Designing a nanobody against a bacterial HTH IS408-type domain-containing protein

Target, a bacterial HTH IS408-type domain-containing protein: MAKKKKRTAMRKIREILRLHFDSKSSNRQIADALQMSKTNVYNSLSRFKESELTWPIPEDMPDTELQEGI

Starting nanobody binder, numbered sequentially along the chain: QVQLQESGGGLVQAGGSLRLSCAASGTTSDIIVMGWYRQAPGKERELVASIGRKGRTNYADSVKGRFTISRDNAKNTVYLQMNSLKPEDTAVYYCAVRDKDSYNRAGDFSYWGQGTQVTVSS

Here is the predicted structure of the unmutated complex.
Amino acid sequence: MAKKKKRTAMRKIREILRLHFDSKSSNRQIADALQMSKTNVYNSLSRFKESELTWPIPEDMPDTELQEGI
Amino acid sequence: QVQLQESGGGLVQAGGSLRLSCAASGTTSDIIVMGWYRQAPGKERELVASIGRKGRTNYADSVKGRFTISRDNAKNTVYLQMNSLKPEDTAVYYCAVRDKDSYNRAGDFSYWGQGTQVTVSS
């Protein structure tokens, strides 16, 4: 159960990043598209941008590494 | 405000080496990531390498094993050692910085240098 929830959270983070960087969508547009709160979108982007990760994320980066990097 | 000054570009023959430097000045205490992008004529700007303040590195697949990024935190300077250069590496190389304020911006990096030309002849 915890493993499935982490996997779902990392998939949503990858989608937030793609919509932000590639589609240049606003936080509101991302929140609407992913059925998330605007605050959750903002917090996810802030965690990424304060991390040492850079866009694009390597396609072969495992979810555990992404979660630990943010 | 962060100001970036690149140096070390130039003309080199294939198989040769160059070392790029980029010094950051201004309000540098909030710099999280420093990196290098490059853009060849008619192509999109692409990430070459990045390094975080704790030392996490990332490299484009096309430069792995040939380029090494390093950082001197005391000097707020990032270096790109480019070995085994190929004509395909010819581009303008841009230093870039991400700081804590970057989450207010659409792009990944907040500040950019003016670029330094690297030309690799066959």

Every structure and outcome here is computed, and none is measured in an experiment.

1. The starting binder has no reliable modelled pose. Do glutamate in place of Ser102 and serine in place of Tyr103, both in its CDR3 loop, help or harm binding? Prediction: Neither, really, so the start remains the parent sequence. Neither new residue keeps a steady contact with the target.

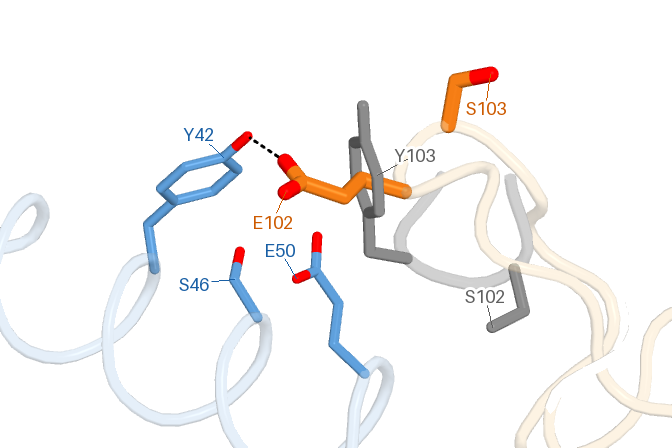
Glutamate in place of Ser102 and serine in place of Tyr103, with the old binder laid onto the new pose: old side chains gray, new ones orange, and target Tyr42, Ser46 and Glu50 blue. Here and below, any dashes link polar atoms that lie close in one sampled model; the text counts only contacts that most of the models share.

2. With the parent sequence still lacking a settled pose, what is expected of glutamine in place of Asp108 in CDR3? Prediction: Likely much improved binding, and this mutant becomes the parent sequence. Gln108 rests against target Phe21, Thr54 and Trp55 and hydrogen-bonds to the Trp55 backbone. A neutral amide probably suits this aromatic patch because it is easier to bury than a carboxylate and can donate a hydrogen bond.

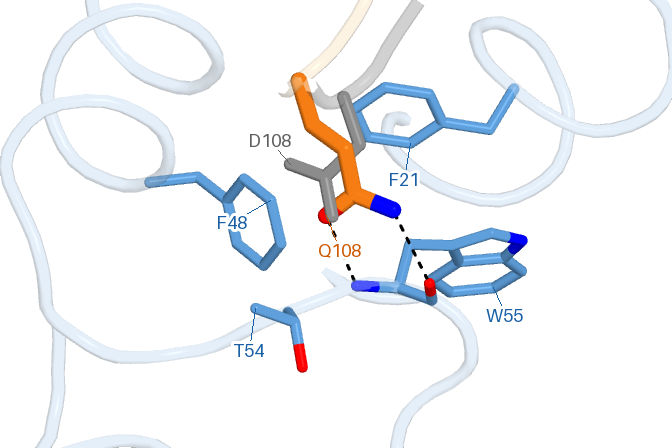
Glutamine in place of Asp108, with target Phe21, Phe48, Thr54 and Trp55.

3. Binder Gln108 occupies that patch, while its neighbour Phe109 lies against target Thr54. Do aspartate in place of Gln108 and tryptophan in place of Phe109 give the target a stronger partner? Prediction: No, a far weaker one, and both are dropped. The pose becomes uncertain again. Restoring aspartate could explain this alone, so tryptophan's effect is unknown.

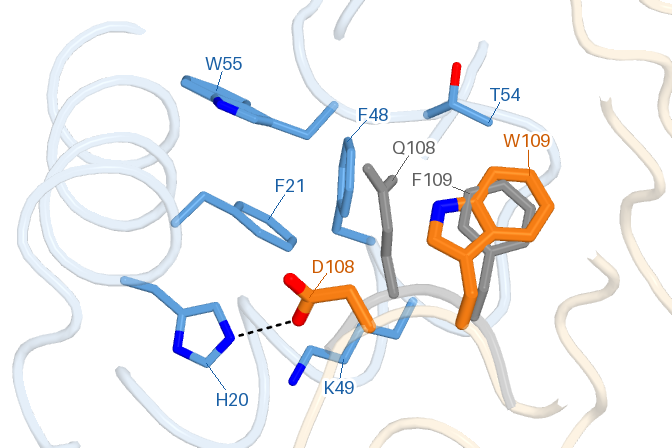
Aspartate in place of Gln108 and tryptophan in place of Phe109, with target Phe21, Thr54 and Trp55.

4. In CDR2, Arg56 lies along target Glu52 and Leu53 and forms a salt bridge with Glu65. Do histidine in place of Arg56 and tyrosine in place of Phe109, against target Thr54, help or harm binding? Prediction: They harm it greatly, so the parent sequence stays. Both new residues only graze the target. Binder Arg98 gains a hydrogen bond to the target's Lys49 backbone, but binder Asn58 loses its bonds to the backbone of target Thr54 and Pro56, and binder Gln108 no longer rests on Thr54. The disturbance seems to spread beyond the changed positions.

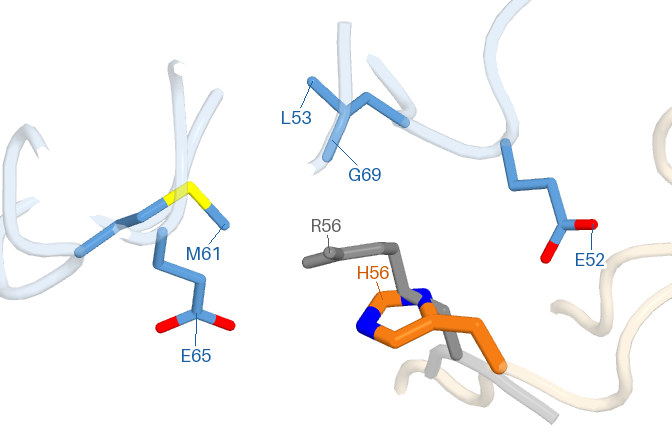
Histidine in place of Arg56, with target Glu52, Leu53 and Glu65.

5. In CDR3, the Ala106 backbone hydrogen-bonds to target His20 and Lys49, while Ser110 has no lasting contact. What is expected of glutamine in place of Ala106 and asparagine in place of Ser110? Prediction: Likely improved binding, and both changes carry forward. Gln106 keeps only the bond to His20, and Asn110 also lacks a steady partner. The contacts do not explain the gain.

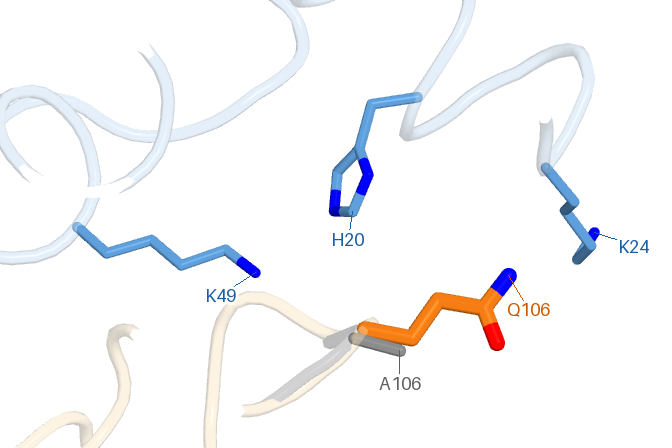
Glutamine in place of Ala106, with target His20, Lys24 and Lys49.

6. Binder Gly52, in CDR2, brushes the target's Glu52, and binder Phe109 meets target Thr54. Do glutamate in place of Gly52 and alanine in place of Phe109 make a stronger partner? Prediction: No, a much weaker one, which is set aside. No dependable pose emerges. Crowding, repulsion between glutamates or loss of the aromatic ring could each contribute.

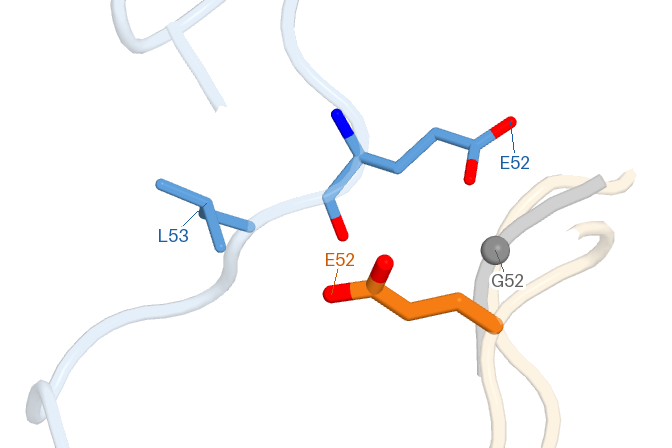
Glutamate in place of binder Gly52, with target Glu52 and Leu53.

7. Ser50 in CDR2 sits against target Thr54 and hydrogen-bonds to it, while Asn104 in CDR3 skims target Tyr42. Do alanine in place of Ser50 and methionine in place of Asn104 help or harm binding? Prediction: Neither, and the parent sequence stands. Ala50 still rests on Thr54, and Met104 finds no stable contact. The serine's hydrogen bond appears dispensable.

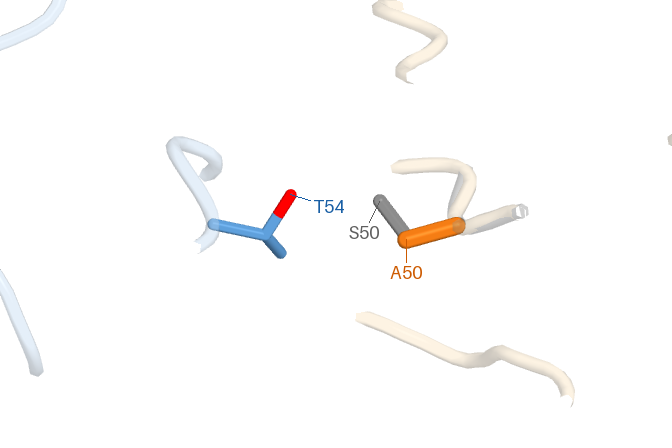
Alanine in place of Ser50, with target Thr54.

8. In CDR3, the Gln106 backbone bonds to target His20, and Gly107 lightly touches target Phe21 and Lys49. What is expected of valine in place of Gln106 and aspartate in place of Gly107? Prediction: Binding likely comparable to the parent sequence, which is retained. Both new residues graze Phe21 and Lys49, and Val106 only brushes His20. This stretch of loop seems tolerant.

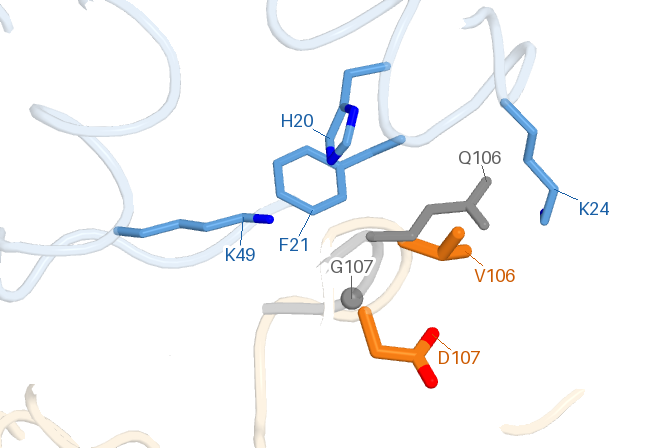
Valine in place of Gln106 and aspartate in place of Gly107, with target His20, Phe21 and Lys49.

9. Binder Ser50 contacts target Thr54, and binder Arg56 pairs with target Glu65. Do glycine in place of Ser50 and threonine in place of Arg56 make a stronger partner? Prediction: No, a weaker one, and neither is kept. Gly50 has no steady contact. Thr56 touches and hydrogen-bonds to target Glu52 but misses Leu53 and Glu65. Lost packing, the lost salt bridge or both may be responsible.

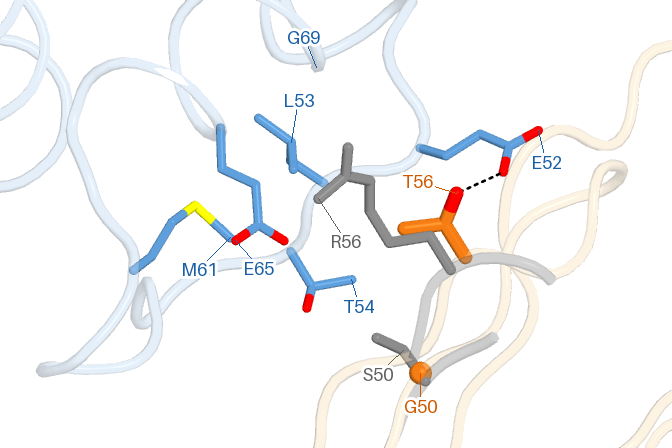
Glycine in place of Ser50 and threonine in place of Arg56, with target Glu52, Thr54 and Glu65.

10. Arg98 in CDR3 leans on target Lys49 and hydrogen-bonds to the backbone of target Ser51 and Leu53. Does lysine in place of Arg98 help or harm binding? Prediction: It harms it severely, so arginine stays. Lys98 keeps those contacts and also bonds to the backbone of target Phe48 and Lys49, so the contacts leave the loss unexplained. Perhaps arginine's flat guanidinium group fits these backbone carbonyls better.

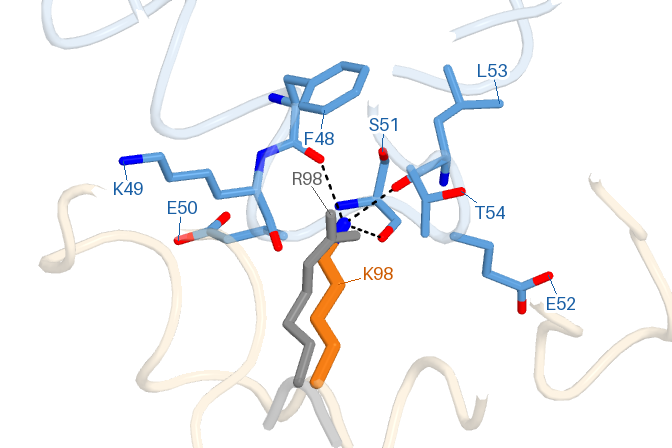
Lysine in place of Arg98, with target Phe48, Lys49, Ser51 and Leu53.

11. Binder Arg56 spans target Glu52, Leu53 and Glu65. What is expected of histidine in place of Arg56 on its own? Prediction: Likely impaired binding, and the change is dropped. His56 touches Glu52 and bonds to it through its own backbone, but loses Leu53 and Glu65. Length and positive charge probably matter, as threonine also suggested. The larger loss in mutant 4 hints that Tyr109 added a cost, although the parent sequence differed.

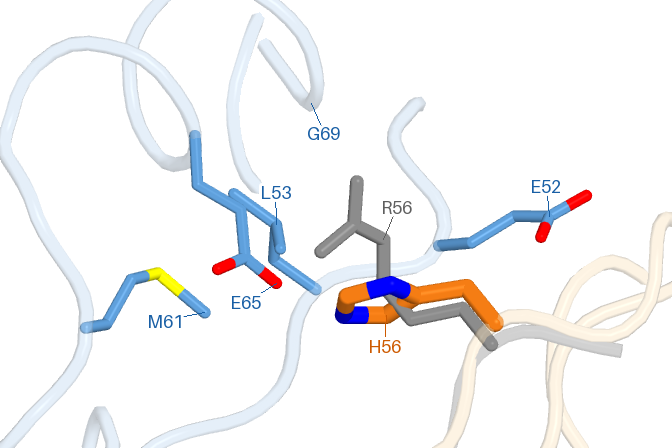
Histidine in place of Arg56, with target Glu52, Leu53 and Glu65.

12. In CDR3, Arg98 holds the target backbone at Ser51 and Leu53, and Phe109 rests on target Thr54. Do lysine in place of Arg98 and leucine in place of Phe109 make a stronger partner? Prediction: No, a far weaker one, leaving the parent sequence unchanged. The mutant has no trustworthy pose. Lysine alone is already costly, so leucine's share is unclear.

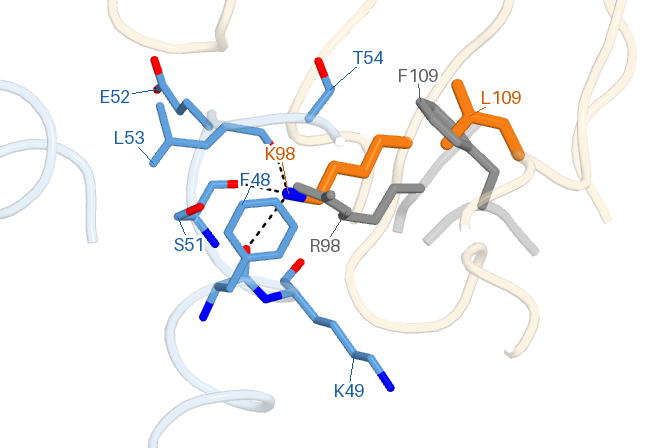
Lysine in place of Arg98 and leucine in place of Phe109, with target Lys49, Ser51, Leu53 and Thr54.

13. Does valine in place of Arg98, the binder residue reaching target Lys49, Ser51 and Leu53, help or harm binding? Prediction: It harms it greatly and is discarded. No convincing pose remains. Valine's short side chain cannot donate hydrogen bonds, and since lysine also fares badly, the site seems to need arginine's particular shape.

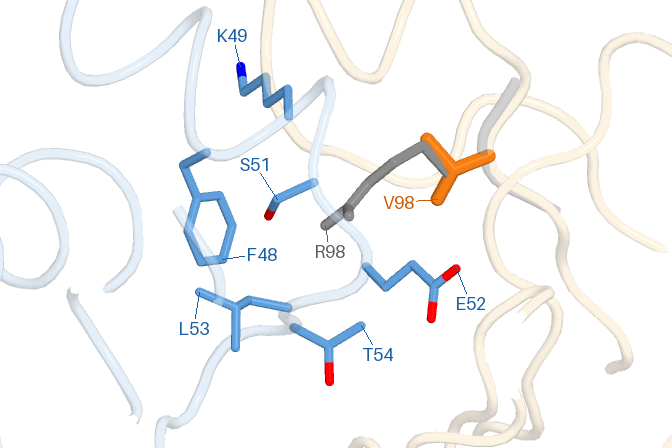
Valine in place of Arg98, laid onto the earlier design's pose, with target Lys49, Ser51 and Leu53.

14. In CDR2, Ser50 bonds to target Thr54 and Gly52 grazes target Glu52. What is expected of threonine in place of Ser50 and aspartate in place of Gly52? Prediction: Likely much impaired binding, so neither carries forward. The pose shifts, bringing Thr50 onto target Pro56 and Asp52 just within reach of target Pro58. Binder Glu44 gains a salt bridge to target Lys24, but binder Ile32 loses target Glu50, and binder Val33 and Arg53 lose contacts with target Glu52. The larger side chains may not fit the original arrangement.

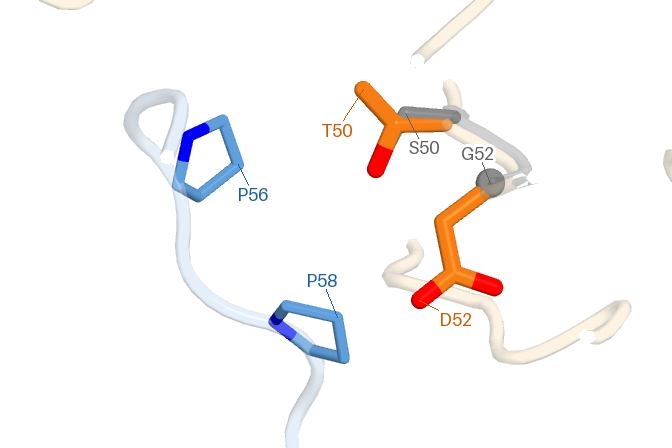
Threonine in place of Ser50 and aspartate in place of Gly52, with the old binder laid onto the new pose and target Pro56 and Pro58.

15. Does leucine in place of Gly52, where CDR2 brushes target Glu52, give the target a stronger partner? Prediction: No, a much weaker one, and glycine stays. The binder has no well-defined pose. Leucine is uncharged, so lack of room, or a need for glycine's backbone flexibility, would fit all the changes at this position better than repulsion alone.

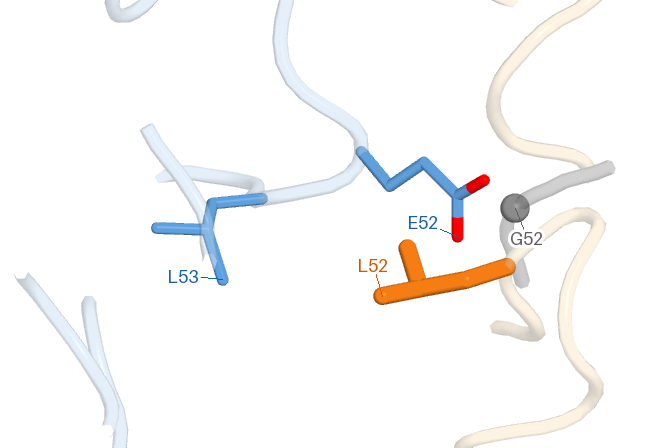
Leucine in place of binder Gly52, with target Glu52 and Leu53.

16. In CDR3, Tyr103 lies against target Tyr42, and the Gln106 backbone bonds to target His20. Do threonine in place of Tyr103 and alanine in place of Gln106 help or harm binding? Prediction: Neither, really, so the parent sequence holds. Thr103 has no lasting contact, while Ala106 keeps the backbone bond. Neither old side chain looks essential, which cautions against crediting glutamine for mutant 5.

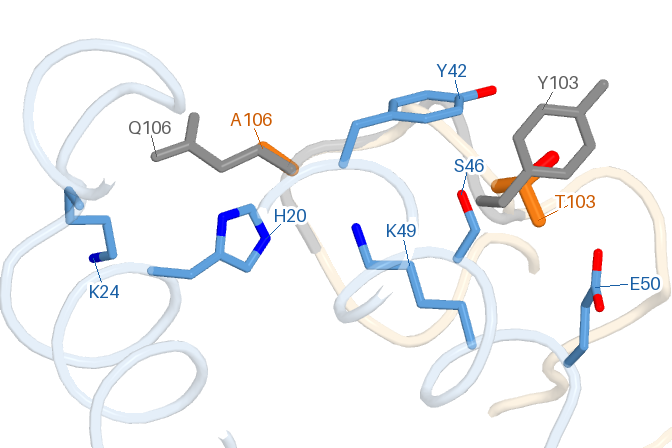
Threonine in place of Tyr103 and alanine in place of Gln106, with target His20, Tyr42 and Lys49.

17. In the same loop, Tyr103 meets target Tyr42, and the Arg105 backbone bonds to target Lys49. What is expected of aspartate in place of Tyr103 and asparagine in place of Arg105? Prediction: Likely improved binding, and both are kept. Asp103 grazes Lys49, Asn105 preserves the backbone bond, and binder Gln106 now rests against target His20. A less positive loop may sit more comfortably beside Lys49, though neither change is tested alone.

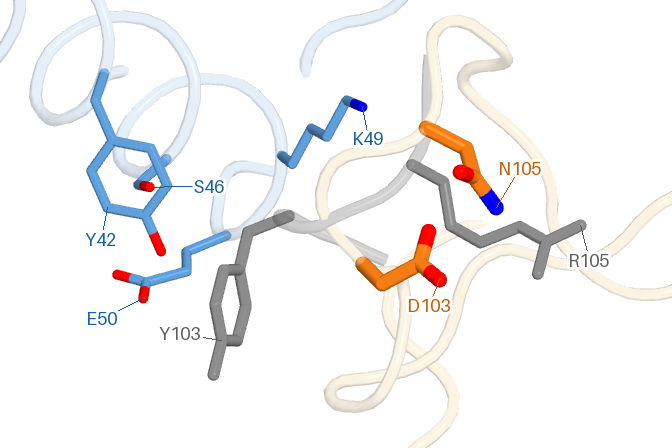
Aspartate in place of Tyr103 and asparagine in place of Arg105, with target Tyr42, Ser46, Lys49 and Glu50.

The best design overall is mutant 17: QVQLQESGGGLVQAGGSLRLSCAASGTTSDIIVMGWYRQAPGKERELVASIGRKGRTNYADSVKGRFTISRDNAKNTVYLQMNSLKPEDTAVYYCAVRDKDSDNNQGQFNYWGQGTQVTVSS

It differs from the start at Asp103, Asn105, Gln106, Gln108 and Asn110, all in CDR3. It is predicted to bind far better, with moderate confidence in the modelled interface.

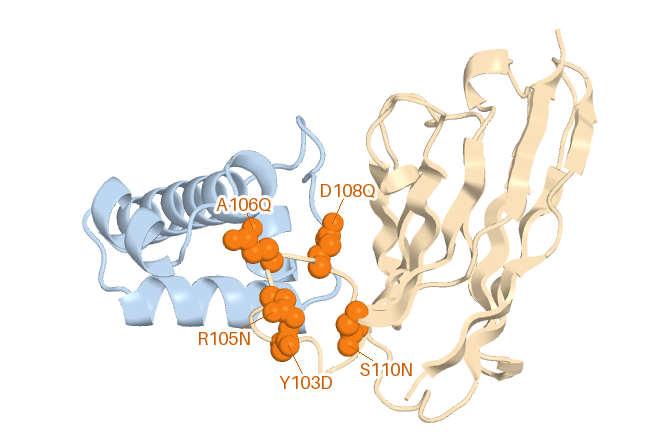
The final complex, with the target pale blue, the binder pale orange and side chains that differ from the start as orange spheres.

The predictions favor a binder that grips the target from Lys49 to Pro58, often by its backbone. In CDR3, they favor neutral glutamine over aspartate at 108, against target Phe21, Thr54 and Trp55, and arginine at 98, bonding to the backbone of target Ser51 and Leu53. Binder Phe109 is the safest choice against Thr54, though it is never changed alone. Binder positions 103 to 107 are more forgiving and may benefit from less positive charge.

In CDR2, the predictions favor glycine at 52, a small serine or alanine at 50, and a long, positive arginine at 56 to reach target Glu65. Binder Ile32, Val33, Arg53 and Lys54 around target Glu52, and binder Leu47 and Asn58 by target Pro56, also contribute contacts but are untested.

The changes to avoid, by these predictions, are adding bulk at binder position 52, shortening Arg56, restoring aspartate at 108 and replacing Arg98, even with a residue of the same charge.